A tyrosine on one helix of the target, an RNA polymerase sigma-70 region 2 domain-containing protein from Streptomyces, offers a binder both an aromatic ring to rest against and a hydrogen-bonding partner. The binder here is a 121-residue nanobody.

Target sequence: MSTVSERREAPSLDEPPIDVELIGDSTETALVMQLGTSTREDVNTRTPILIGHLQQLLAEELGADKDETVRRLFHEAYRLLDLKTRPAPDATTFAAYMFMGEVASLTRRFLWVYTQRSRTGVA

Starting nanobody: EVQLVESGGGLVQPGRSLTLSCAASGFTVSDYSMTWYRQAPGKQRELVAFILGGNTYYADSVKGRFTISRDNAKNSIYLQMNSLRPEDTALYYCAALDIRRPYGRRGKRYWGQGTQVTVSS

The two are predicted to dock like this:
Amino acid sequence: MSTVSERREAPSLDEPPIDVELIGDSTETALVMQLGTSTREDVNTRTPILIGHLQQLLAEELGADKDETVRRLFHEAYRLLDLKTRPAPDATTFAAYMFMGEVASLTRRFLWVYTQRSRTGVA
Amino acid sequence: EVQLVESGGGLVQPGRSLTLSCAASGFTVSDYSMTWYRQAPGKQRELVAFILGGNTYYADSVKGRFTISRDNAKNSIYLQMNSLRPEDTALYYCAALDIRRPYGRRGKRYWGQGTQVTVSS
Repeated sequence: MSTVSERREAPSLDEPPIDVELIGDSTETALVMQLGTSTREDVNTRTPILIGHLQQLLAEELGADKDETVRRLFHEAYRLLDLKTRPAPDATTFAAYMFMGEVASLTRRFLWVYTQRSRTGVA
Repeated sequence: EVQLVESGGGLVQPGRSLTLSCAASGFTVSDYSMTWYRQAPGKQRELVAFILGGNTYYADSVKGRFTISRDNAKNSIYLQMNSLRPEDTALYYCAALDIRRPYGRRGKRYWGQGTQVTVSS
């Protein structure tokens, strides 16, 4: 017999809070990195952090239902993070650097949308 | 129907190890961002580690001690926790984020029920 508590098919847990300053600092750090002075280790360290931040923003209600520009941002994010298009572990440092920059740039655009909605009290 | 079932929690002494498991059904773990979170009593839930494709991330407090991994054949993820400390005591949750939304909608996150880890003498 399964437990009497209902299995929650739709989770009710609060989402982790968005740390705007942390995410902003993370994207800026990546965007000022230069290809010529960045090691593959630097890029590998930063990219998962940025993906984690983008994923937090993807779970937020940002008004994609009623805003075509926001909907396109979500579409771009899903396309960018599609496992088939991400650099392989053996990809060149150039390819990995370019991917990191794309994730950082997109995360910054999502963060801007998030902060605008927070200023209007929608968040 | 999507389900996440955590297991492997328990009471252990400081310095020992535990392996947490999260079995997924209703979706393929390699298609999702899979994350371990934890929540200690009276504290906010915090991200511990995630795996998405070839990328892993660890919170600073667990880096070097914890390892997240994925077994696609068993449709499961794991959290290997070494050198456990009393401050690792928490309810550990597996979460999945669906990031494959072709219509540009927000990502849907699913949560397991949690498994308790208690580290004490």

Numbering runs sequentially along each chain, making that tyrosine Tyr78. Every structure and binding verdict below comes from computation rather than experiment. Each candidate adds one mutation to the reference, the best design so far.

## Candidate 1: Asp31Met

The Asp31Met variant is assessed first, and its predicted binding is far weaker than that of the reference. Asp31, in the nanobody's CDR1, has no steady contact with the target, yet the methionine version cannot be placed reliably. The contacts do not explain the loss, and aspartate stays.

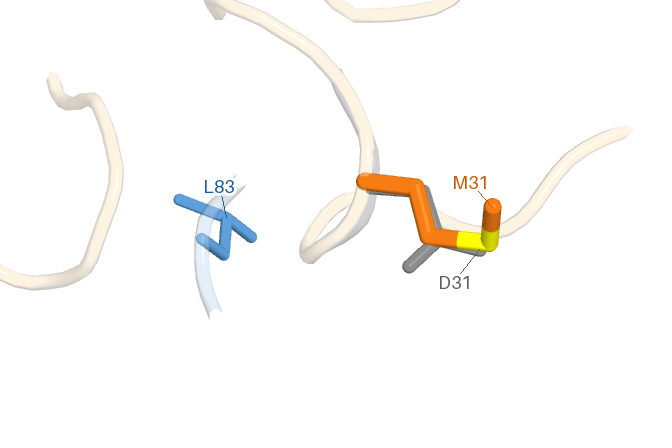
Asp31Met overlaid on the reference pose near target Leu83, with the old side chain gray, the new one orange and target residues blue. Only one of the repeated predictions is pictured each time, with dashes for its possible hydrogen bonds; the text goes by what most predictions agree on, which may be fewer bonds.

## Candidate 2: Ser33Gly

Following Ser33Gly, the nanobody is expected to bind much less tightly. Ser33 in CDR1 hydrogen-bonds to target Gln55, whereas the glycine variant has no trustworthy binding geometry. Removing the hydroxyl probably removes a polar anchor, and serine is kept.

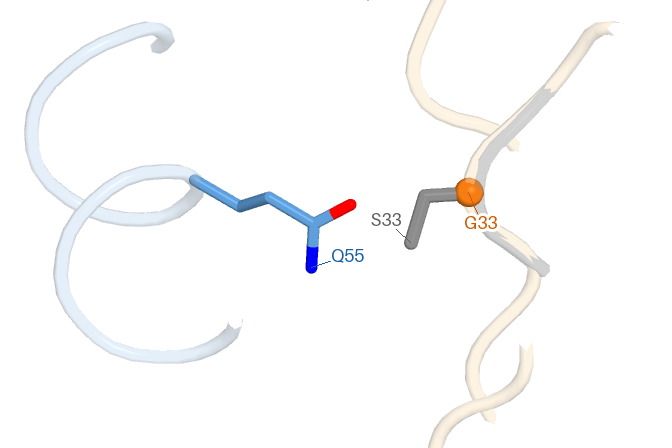
Ser33Gly overlaid on the reference pose, beside target Gln55.

## Candidate 3: Asn55Ile

When introduced into CDR2, Asn55Ile improves predicted binding. Asparagine touches only target Pro48, while isoleucine also reaches Ile51 and Arg86. A branched hydrocarbon plausibly suits the nonpolar proline and isoleucine better than an amide does. Although nanobody Arg101 loses its contact with target Tyr78, this candidate becomes the reference.

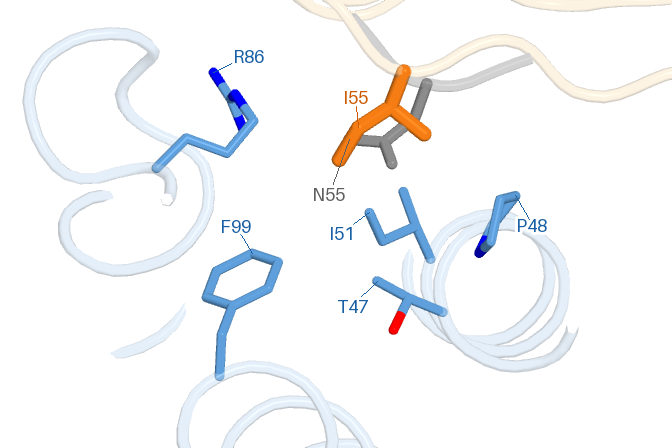
Asn55Ile among target Thr47, Pro48, Ile51, Arg86 and Phe99.

## Candidate 4: Arg109Thr

Carrying Arg109Thr, the nanobody is predicted to bind far worse than the reference. Arg109 in CDR3 forms a salt bridge with target Glu15 and a hydrogen bond to the backbone of target Gln55. With threonine, no convincing complex emerges, perhaps because this short, neutral side chain cannot span those partners. Arginine remains.

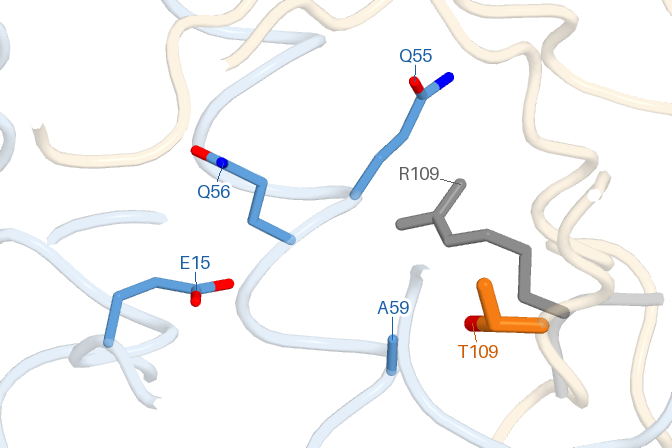
Arg109Thr with target Glu15, Gln55, Gln56 and Ala59.

## Candidate 5: Arg109Glu

Relative to the reference, Arg109Glu greatly weakens the modelled association and leaves the nanobody's placement uncertain. Glutamate cannot donate arginine's hydrogen bond and would bring a negative charge toward target Glu15. Since neutral threonine also fares badly, repulsion is unlikely to be the whole explanation. The mutation is dropped.

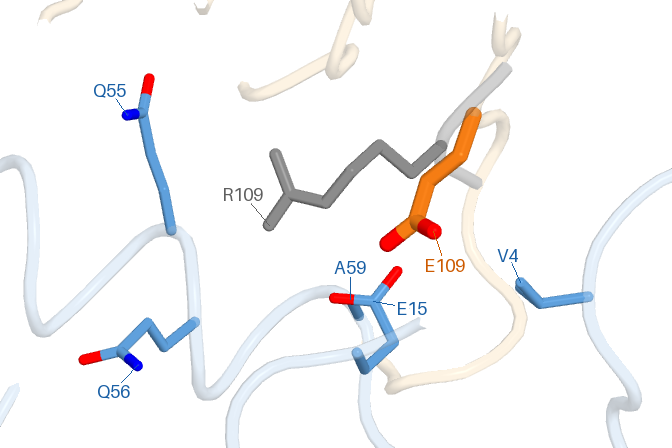
Arg109Glu overlaid on the reference pose, with target Val4, Glu15, Gln55, Gln56 and Ala59.

## Candidate 6: Arg106His

Once Arg106His is made in CDR3, the predicted interaction is weakened. Arginine forms a salt bridge with target Glu61, hydrogen-bonds to the Ala59 backbone and lies against Phe74. Histidine still touches Phe74 and makes a backbone hydrogen bond to target Tyr78, but it loses the Ala59 bond and trades the salt bridge for a hydrogen bond and packing.

Elsewhere, nanobody Leu52 and Ile99 stop packing against target Arg86 and Tyr78, respectively. A long, positive side chain seems better suited to this acidic loop, and the reference stands.

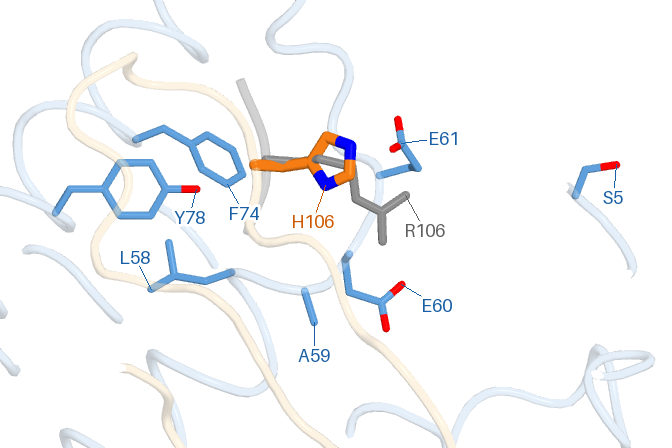
Arg106His with target Leu58, Ala59, Glu60, Glu61, Phe74 and Tyr78.

## Candidate 7: Lys108Tyr

Here the Lys108Tyr variant is assessed, and its computed binding is far weaker than the reference's. Lys108 in CDR3 has no persistent target partner, and the tyrosine variant yields no dependable pose, so contacts offer no explanation. Lysine is retained.

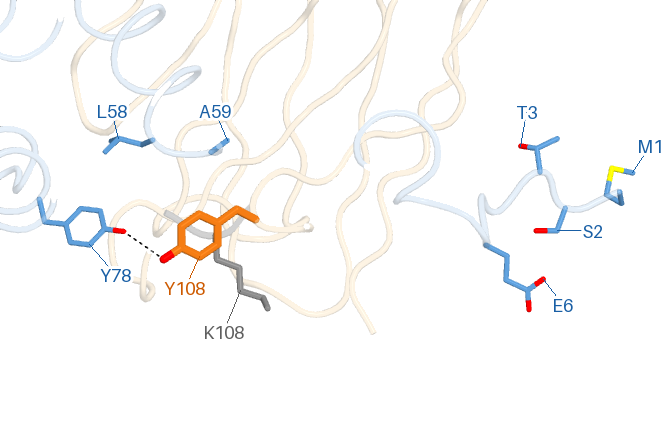
Lys108Tyr with target Met1, Ser2, Thr3, Glu6, Leu58, Ala59 and Tyr78.

## Candidate 8: Arg101Pro

Following Arg101Pro, the nanobody is expected to bind more tightly. In the current reference, Arg101 of CDR3 makes no steady target contact, whereas proline settles against target Tyr78. Proline rings often pack well on aromatic rings, and the restricted backbone may also steady the loop. This candidate becomes the reference.

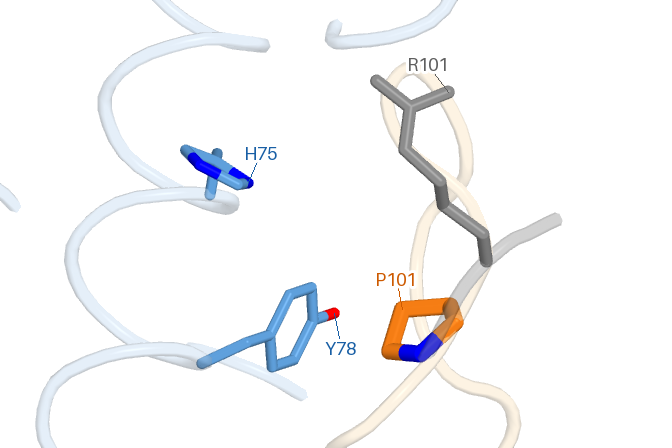
Arg101Pro beside target His75 and Tyr78.

## Candidate 9: Ser33Tyr

When introduced into CDR1, Ser33Tyr severely impairs predicted binding. Serine's hydrogen bond to target Gln55 gives way to a poorly defined complex. Tyrosine also has a hydroxyl, but holds it much farther out on a bulky ring. Together with the glycine result, this suggests a need for a side chain that is both small and polar. Serine stays.

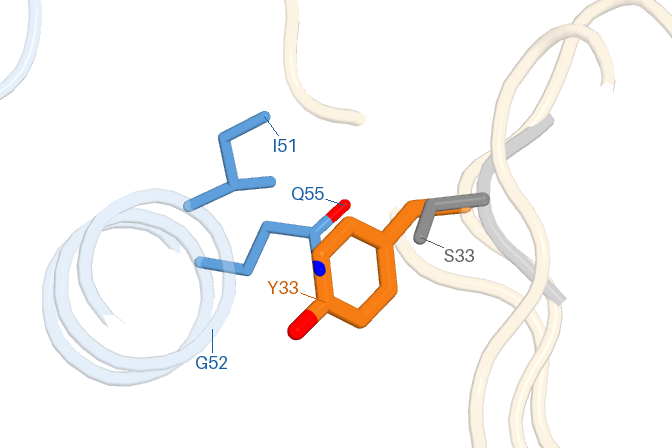
Ser33Tyr overlaid on the reference pose, with target Ile51, Gly52 and Gln55.

## Candidate 10: Leu52Pro

Carrying Leu52Pro in CDR2, the nanobody is modelled to bind far worse than the reference. Leucine rests against target Leu81, and its backbone hydrogen-bonds to Arg86. Proline instead touches target Ile51 and Leu83 in a shifted pose.

Nanobody Arg106 gains contact with target Glu60, but nanobody Ile55 leaves target Ile51, and nanobody Arg100 approaches the like-charged target Lys84. Proline's rigid backbone, which lacks an amide hydrogen, may drive this rearrangement. Leucine is kept.

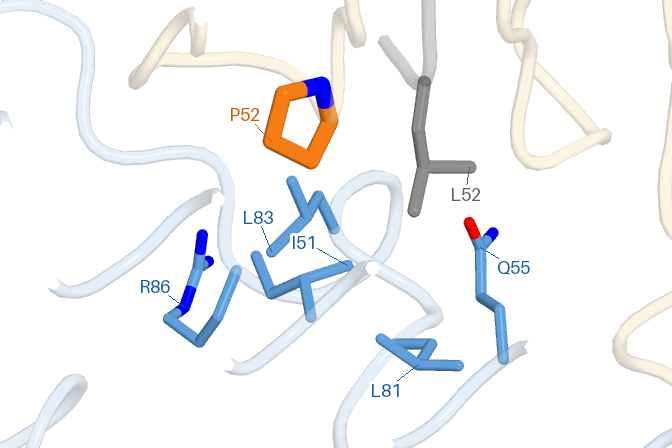
Leu52Pro with target Ile51, Gln55, Leu81, Leu83 and Arg86.

## Candidate 11: Ile55Ser

Relative to the reference, Ile55Ser weakens the predicted association. Serine hydrogen-bonds to target Arg86 but gives up isoleucine's packing against Pro48, Ile51 and Arg86. Both polar residues seen at this CDR2 position trail isoleucine, suggesting that nonpolar coverage is worth more here than a hydrogen bond. Isoleucine remains.

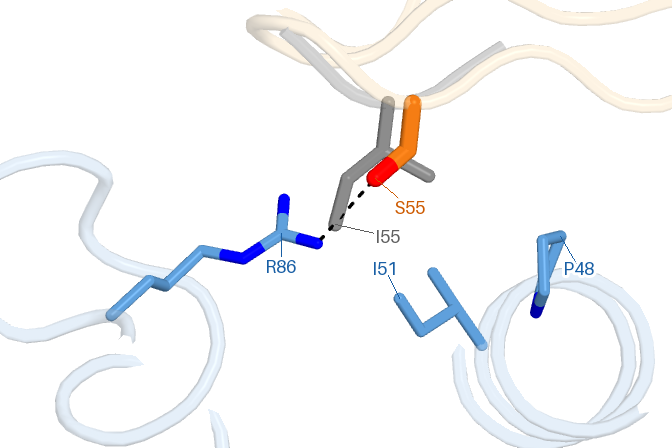
Ile55Ser beside target Pro48, Ile51 and Arg86.

## Candidate 12: Arg109Gly

Once Arg109Gly is made, the computed interaction is badly undermined. In this reference, Arg109 hydrogen-bonds to the backbone of target Gln55, while the glycine variant finds no reliable position on the target. Like threonine and glutamate, glycine lacks arginine's long reach and positive, hydrogen-donating tip, a likely common cause. The reference is unchanged.

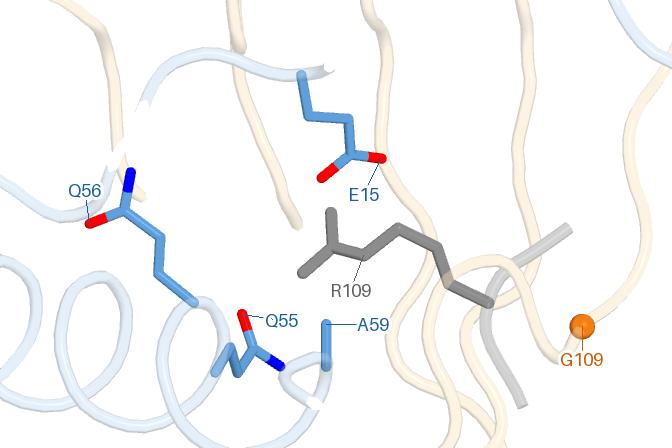
Arg109Gly with target Glu15, Gln55, Gln56 and Ala59.

## Candidate 13: Gly107Ala

The variant assessed here is Gly107Ala, and its predicted binding is stronger than the reference's. Alanine keeps this CDR3 position's backbone hydrogen bond to target Tyr78, adds one to the backbone of target Leu58 and nestles against both residues. Its methyl group probably fills a small gap.

Nearby, nanobody Gly104 gains a backbone hydrogen bond to target His75, and nanobody Arg106 moves its packing from target Phe74 to Ala59 and Glu60. Framework residues Arg45 and Tyr93 lose contact with target Asp14 and Leu13, respectively. The mutation is carried forward.

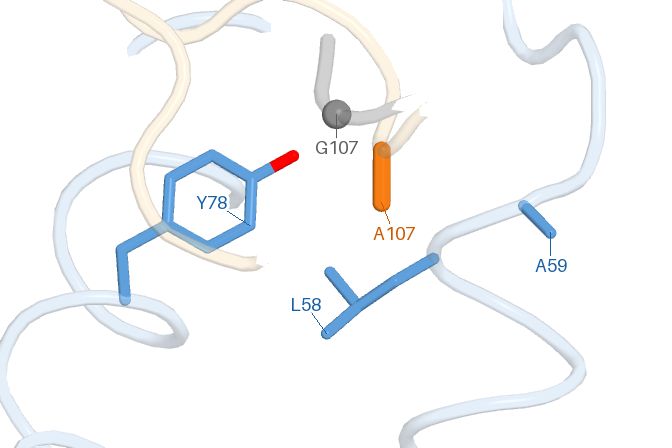
Gly107Ala with target Leu58, Ala59 and Tyr78.

## Candidate 14: Arg105Ile

Following Arg105Ile, the nanobody is expected to bind about as tightly as the reference. Both residues at this CDR3 position hydrogen-bond to target Tyr78 through their backbone, which may explain the tolerance. Nanobody Trp111 gains contact with target Asp14, while nanobody Gly104 loses its bond to target His75. Arginine is retained.

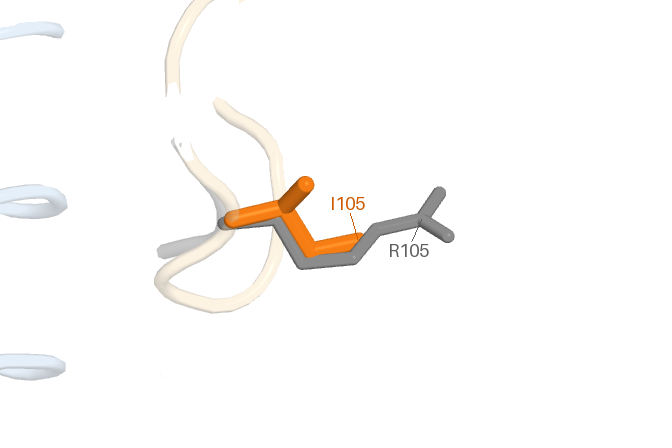
Arg105Ile, with no target residue close enough to be drawn.

## Candidate 15: Gly104Tyr

When introduced into CDR3, Gly104Tyr has essentially no effect on predicted binding. Glycine's backbone hydrogen bond to target His75 is replaced by packing against Phe74, His75 and Tyr78. Salt bridges also appear from nanobody Asp31 and Arg105 to target Lys84 and Asp65, respectively. Why these additions bring no net gain is unclear, and glycine stays.

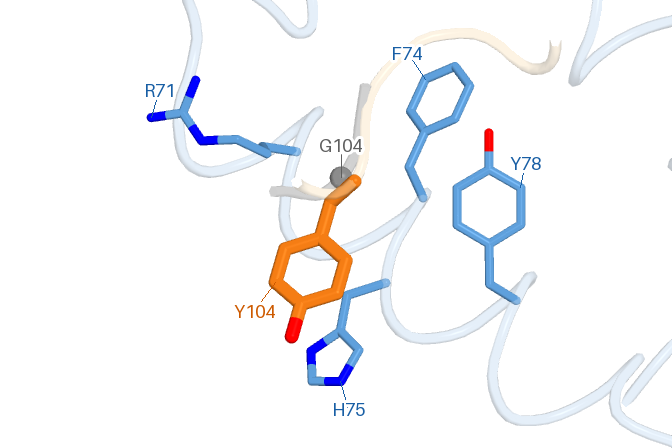
Gly104Tyr with target Arg71, Phe74, His75 and Tyr78.

## What the predictions favor

The best design combines Asn55Ile, Arg101Pro and Gly107Ala. It is predicted to bind far better than the starting nanobody, with a confidently modelled interface.

Final nanobody: EVQLVESGGGLVQPGRSLTLSCAASGFTVSDYSMTWYRQAPGKQRELVAFILGGITYYADSVKGRFTISRDNAKNSIYLQMNSLRPEDTALYYCAALDIRPPYGRRAKRYWGQGTQVTVSS

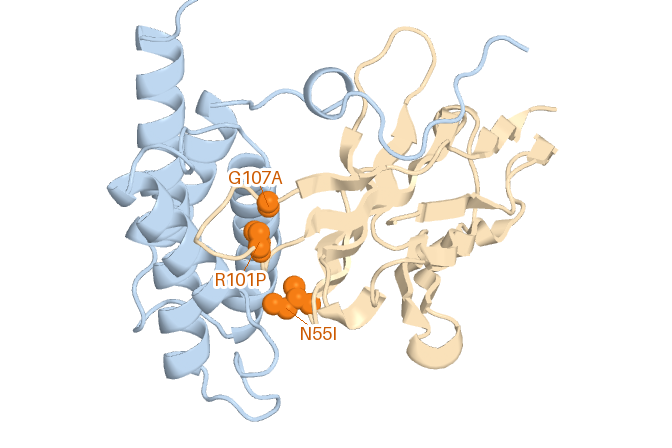
The final complex, with the target pale blue, the nanobody pale orange and the side chains from Asn55Ile, Arg101Pro and Gly107Ala as orange spheres.

The predictions favor compact nonpolar side chains around target Tyr78, supplied by nanobody Ile99, Pro101 and Ala107 and supported by CDR3 backbone hydrogen bonds. They also favor hydrophobic coverage of the target patch around Pro48 and Ile51, where nanobody Ile55 joins Phe50 and Tyr57, with Leu52 reaching target Leu81. Framework residues Tyr37, Gln44 and Trp111 rest against the target's proline-rich N-terminal stretch.

Among polar positions, the models prefer a small hydroxyl at nanobody position 33, facing target Gln55, and arginines at 106 and 109, facing target Glu61 and Glu15. They disfavor replacing those anchors, placing proline at 52 or making 55 polar. The mutations tried at 104 and 105 are tolerated without benefit, while the large predicted losses from Asp31Met and Lys108Tyr show that a residue without steady contacts is not necessarily free to change.